Biochemist: The target is a Fis family transcriptional regulator from Burkholderia sp. 8Y: MLLPLPIETASKMSLAIHIALAACRREGSGTAYQFNELLRVLYMTLFLQENGFGALPLELYARAEKNLNGCLSRGKQGDHWFIDAETAAVLEQVLRLHDEQLRRITNRDLTAARERLEGFIKSARVSPLPDEVRLAVLEVQANSRPS

The starting minibinder is: SREERKQRLKEFLREFVKGNGYSMSDFSEEDIDRLVDSQPEFMSAQFGVTKEDLHEVMMELHAE

Structural biologist: None of these binders has been made or tested, so all structures and binding effects are predictions.

Biochemist: What does Y22F+R34P+Q39K do?

Structural biologist: The binder's loop residue Y22 rests on target I19, A23, S29 and Q34, hydrogen-bonding to the S29 backbone. In its second helix, R34 forms a salt bridge with target E92, and Q39 hydrogen-bonds to target S14. Computed binding goes down sharply, and no reliable pose emerges. Proline may disrupt the helix, but any of the substitutions could be responsible.

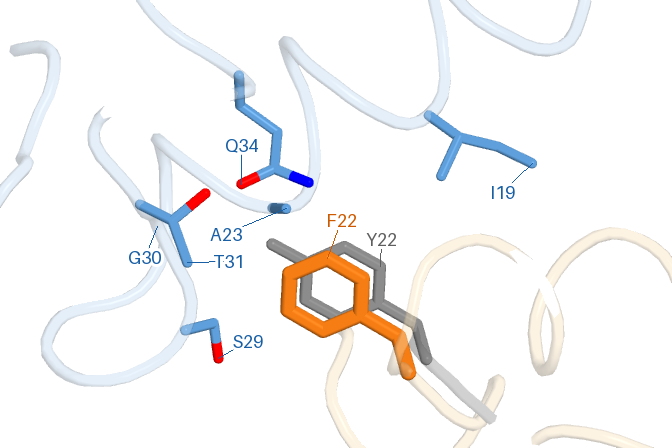
Y22F near target I19, A23, S29 and Q34, with the old side chain gray, the new one orange and target residues blue. Only one of the repeated predictions is pictured each time, with dashes for its possible hydrogen bonds; a bond that most other predictions lack is treated as absent in the text.

Biochemist: And Y22M+E41D?

Structural biologist: Besides the Y22 contacts, this involves a salt bridge from binder E41, in the second helix, to target R103. The design ranks worse. Methionine retains only target A23, and the shorter aspartate hardly reaches R103. Either loss could matter.

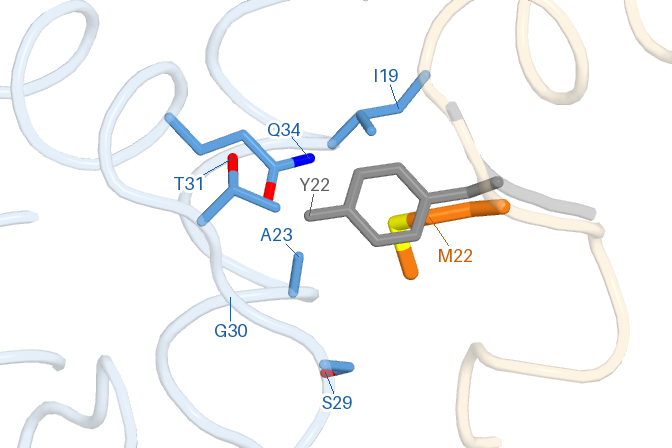
Y22M beside target I19, A23, S29 and Q34.

Biochemist: What about L13V?

Structural biologist: L13, in the binder's first helix, only grazes target L15. The substitution is predicted to be deleterious. Valine makes no lasting contact, and binder Y22 loses its bond to target S29. Perhaps leucine supports the binder's own fold, which valine, a poorer helix former, could unsettle.

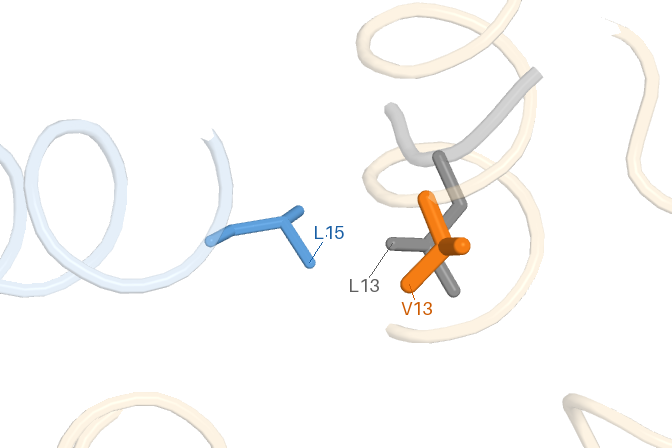
L13V next to target L15.

Biochemist: How does N20Q+Y22H+E41K fare?

Structural biologist: Binder N20, in the first helix, just brushes target A16, I19 and Q34, while Y22 and E41 sit as before. Computed binding goes up, making this the running best. The longer Q20 settles against target A16 and I19, and H22 touches A23 and hydrogen-bonds to Q34. Binder D31 also gains a salt bridge to target R26. K41 lies against target R103 despite their like charges, so the old salt bridge seems dispensable. No single substitution can take the credit.

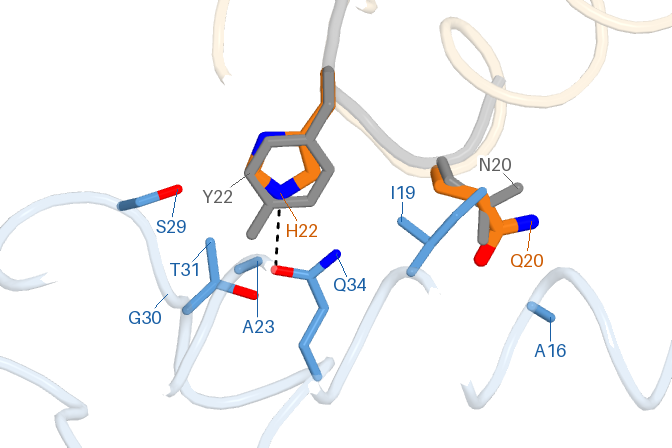
Y22H and N20Q with target A16, I19, A23 and Q34.

Biochemist: Building on that, what does L35S+Q46R do?

Structural biologist: Both are in the binder's second helix. L35 lies against target H18 and I19, while Q46 touches target E8 and hydrogen-bonds to S11. The pair ranks far worse. Serine loses the leucine's contacts, and arginine keeps the glutamine's but brings positive charge near target K12. Lost hydrophobic packing and repulsion are both plausible causes.

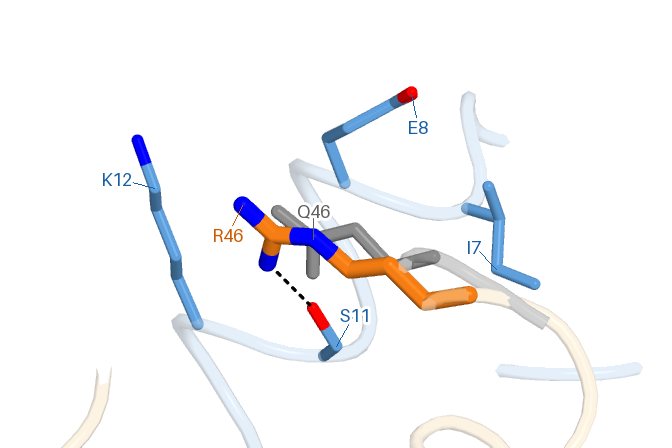
Q46R among target I7, E8, S11 and K12.

Biochemist: And L35F alone?

Structural biologist: It replaces the same leucine on target H18 and I19, and computed binding goes down steeply. The ring adds target L15 and A22, but binder F12 loses target L15, and binder A45 loses target I7. The extra bulk probably shifts the binder's seating.

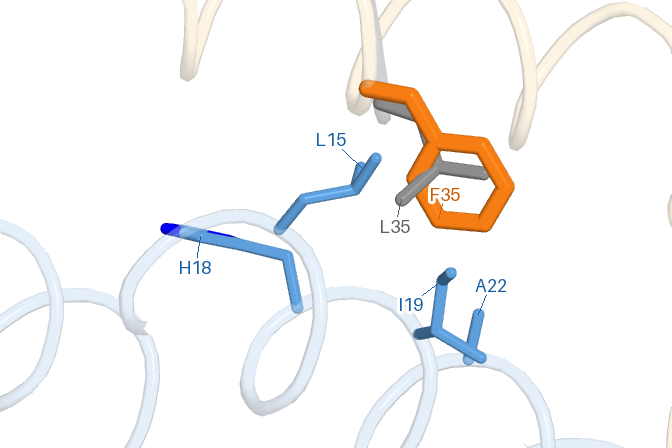
L35F against target L15, H18, I19 and A22.

Biochemist: What happens with H22Q+D31Y?

Structural biologist: Binder H22 bonds to target Q34, and D31, in the second helix, pairs with target R26. This is predicted to be strongly deleterious. Q22 bonds to target S29 instead, while Y31 touches target A22 and bonds to the H18 backbone. The salt bridge disappears and binder L35 slips off target I19, losses that may outweigh the new bonds.

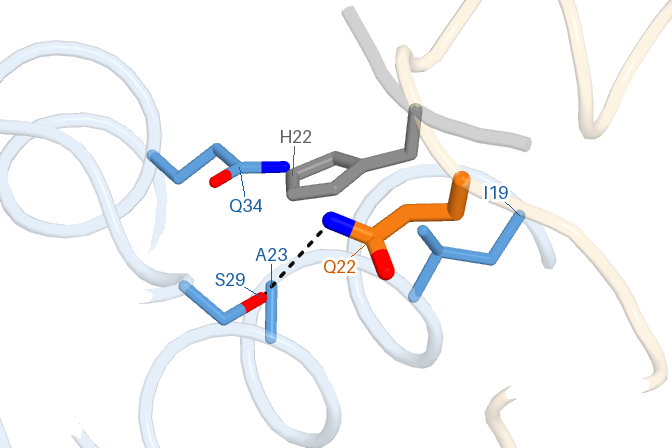
H22Q with target I19, A23, S29 and Q34.

Biochemist: What about M43I+Q46Y?

Structural biologist: In the binder's second helix, M43 skims target S11, to which Q46 hydrogen-bonds. The design ranks much worse. I43 now rests on S11, and Y46 lies on target I7 and E8, bonding to E8. Binder A45 loses I7, so the ring may crowd that spot, though isoleucine could also be responsible.

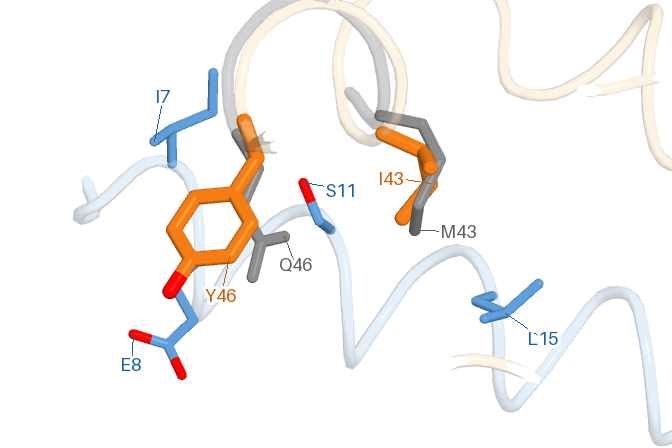
Q46Y and M43I near target I7, E8, S11 and L15.

Biochemist: And R34N+Q39K+F42Y?

Structural biologist: Binder R34 pairs with target E92, and Q39 contacts target S14 and L15. F42, in the same helix, nestles among target I7, A10, S11, S14, D99 and R103. Computed binding falls a long way. N34 scarcely reaches E92, K39 still bonds to S14, and Y42 leaves I7 while bonding to the D99 backbone. The lost salt bridge may contribute, as may the cost of burying a charge or hydroxyl.

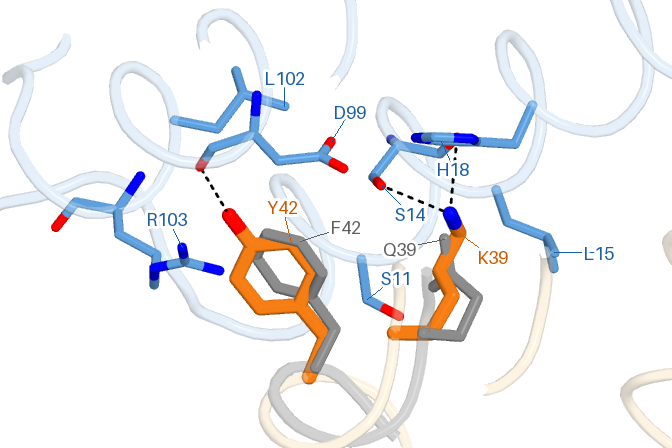
F42Y and Q39K with target S11, S14, L15, H18, D99 and R103.

Biochemist: How does L13A+Q39K come out?

Structural biologist: Binder L13 is at the edge of target L15, and Q39 bonds to target S14. The pair ranks far worse, with no trustworthy pose to inspect. Lysine at 39 is again suspect, but shrinking L13 was unfavorable by itself, so the cause is unresolved.

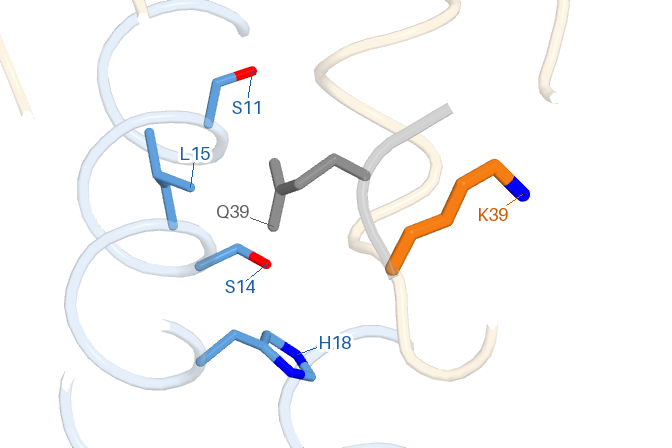
Q39K near target S11, S14, L15 and H18.

Biochemist: What does F16V do?

Structural biologist: F16, in the binder's first helix, spreads over target K12, L15, A16 and I19. The substitution is predicted to be beneficial and joins the running best. Valine keeps L15 and A16, while binder F12, L13 and V17 gain target S11, L15 and I19, respectively. Removing the ring may let this helix settle closer, although binder R34 loses its salt bridge and Q39 its hydrogen bond.

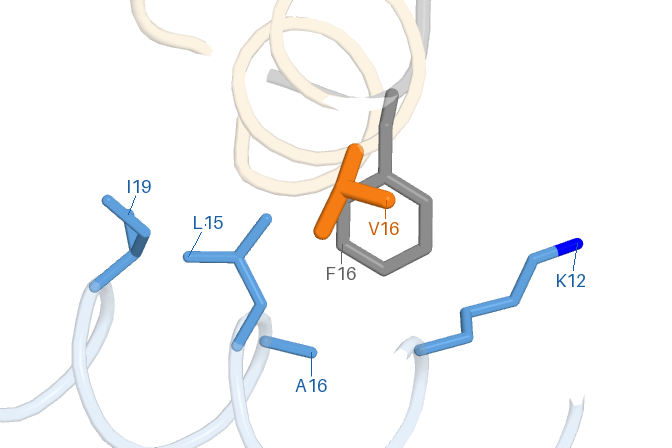
F16V facing target K12, L15, A16 and I19.

Biochemist: And S23K+P40A on top of that?

Structural biologist: Binder S23, in the loop, has no persistent target contact, and P40, in the second helix, touches target D99. Computed binding goes up, so both are carried forward. Neither new residue holds onto the target, but binder R34 and Q39 recover their bonds to target E92 and S14, and binder F27 reaches target I19. The effect looks indirect, perhaps a more regular helix without proline, though the lysine may contribute.

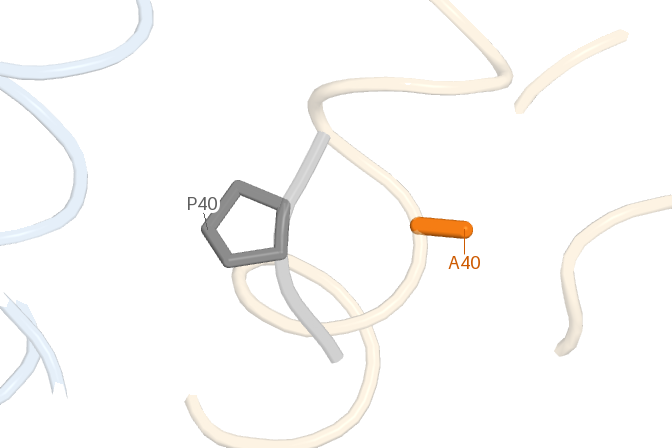
P40A, with the old binder overlaid on the new pose and no target residue near enough to draw.

Biochemist: What about S28D?

Structural biologist: S28, in the binder's loop, lightly touches target R26. The substitution is predicted to be neutral and is not kept. Aspartate forms a salt bridge with R26, but binder D31 already pairs with that arginine, so another partner may add little.

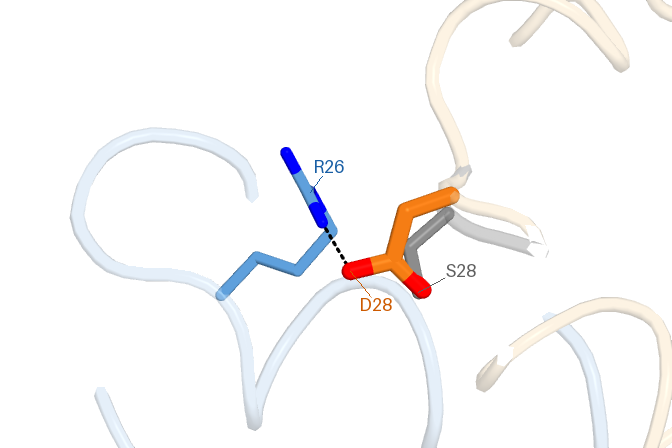
S28D beside target R26.

Biochemist: How does V16A+L35A+F42S fare?

Structural biologist: Binder V16 covers target L15 and A16, L35 covers H18 and I19, and F42 fills the site around S11, L102 and R103. Computed binding goes down heavily. Alanine at 16 keeps only L15, alanine at 35 loses its contacts, and S42 barely meets the target. Stripping so much hydrophobic surface at once is the likely cause.

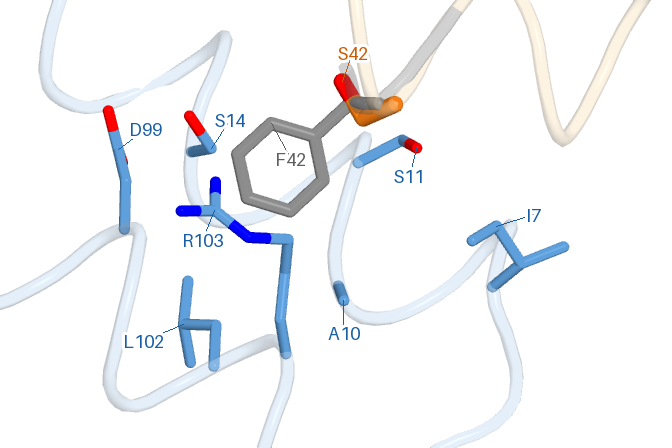
F42S amid target I7, A10, S11, S14, D99, L102 and R103.

Biochemist: And K41M+F42N?

Structural biologist: Binder K41 lies against the like-charged target R103, and F42 occupies the site just described. The design ranks about the same, so the running best stays. M41 rests on R103 and N42 hydrogen-bonds to it, giving up the ring's packing. That bond and relief from repulsion may compensate, so the ring is apparently not essential.

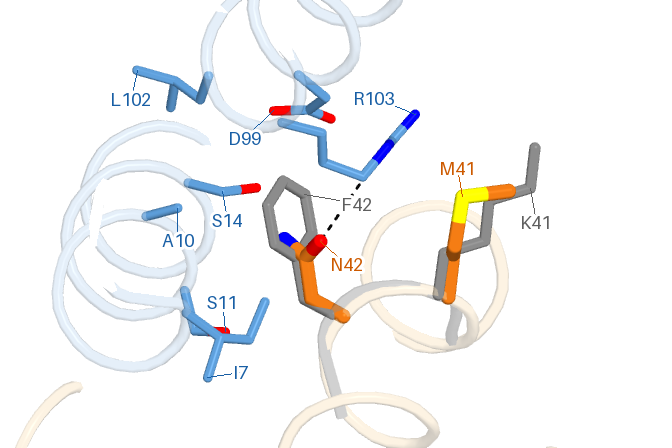
F42N and K41M near target S11, S14, D99, L102 and R103.

Biochemist: What does V16L do?

Structural biologist: Binder V16 sits on target L15 and A16. Computed binding is essentially unchanged, and valine stays. Leucine keeps L15 and trades A16 for target K12, suggesting that either medium-sized aliphatic side chain suits this spot.

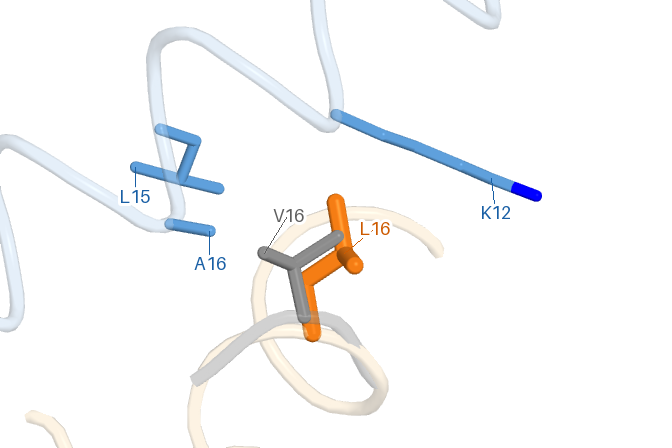
V16L with target K12, L15 and A16.

Biochemist: And Q46K?

Structural biologist: Binder Q46 touches target I7 and E8 and bonds to S11. This is predicted to be neutral, so glutamine remains. Lysine exchanges those contacts for a salt bridge with E8, apparently an even trade. Positive charge alone therefore seems unlikely to explain the L35S+Q46R result.

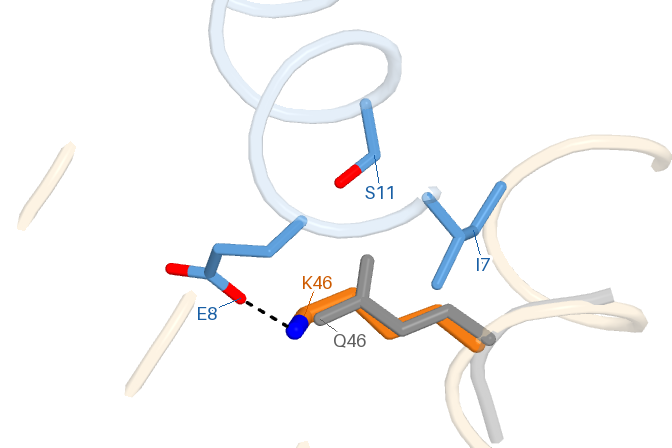
Q46K near target I7, E8 and S11.

Biochemist: What about H22Y?

Structural biologist: Binder H22 touches target A23 and bonds to Q34. The design ranks level with the running best, which stands. Tyrosine keeps both and adds target I19 and a bond to the S29 backbone. Either polar ring seems to serve, so histidine probably does not explain the gain from N20Q+Y22H+E41K.

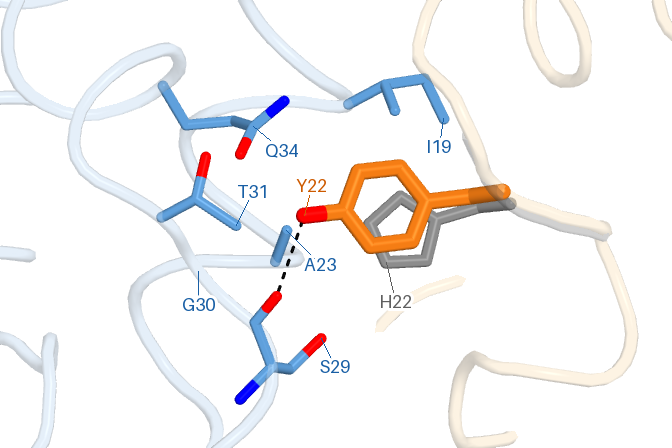
H22Y beside target I19, A23, S29 and Q34.

Biochemist: Which design is best overall?

Structural biologist: The one carrying F16V+N20Q+Y22H+S23K+P40A+E41K, which ranks far better than the start and has a confidently predicted interface.

Its sequence is: SREERKQRLKEFLREVVKGQGHKMSDFSEEDIDRLVDSQAKFMSAQFGVTKEDLHEVMMELHAE

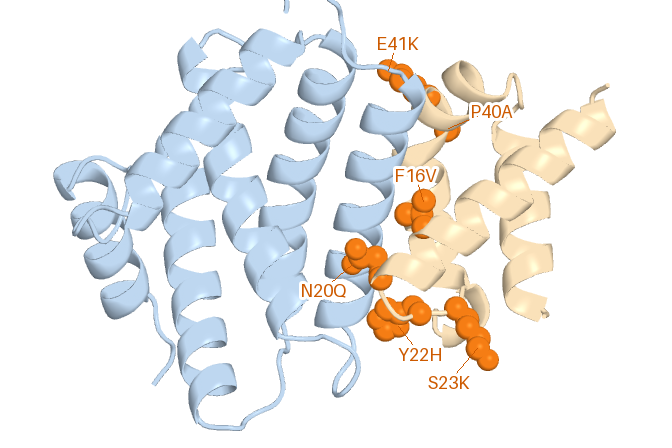
The final complex, with the target pale blue, the binder pale orange and side chains that differ from the start as orange spheres.

Biochemist: So what does this target want from a binder?

Structural biologist: The predictions favor well-fitted hydrophobic packing along the target helix that carries L15, H18 and I19. On the binder, that means leucine at 35 and valine or leucine at 16, supported by F12, V17, Q20 and F27, with L13 retained. Position 22 takes histidine or tyrosine, bonding to target Q34. Phenylalanine at 42 fills the site between target S11 and R103, although asparagine does about as well when paired with methionine at 41.

Around that packing, the favored design pairs binder D31 with target R26, R34 with E92, and Q39 with S14. Position 46 accepts glutamine bonding to target S11 or lysine pairing with E8.

The predictions argue against phenylalanine at 16 or 35 and valine at 13. Small residues at 35, lysine at 39 and proline within the second helix also look unfavorable, though those changes always came with others. Extra contacts or salt bridges do not by themselves raise computed binding, and fit appears to matter more.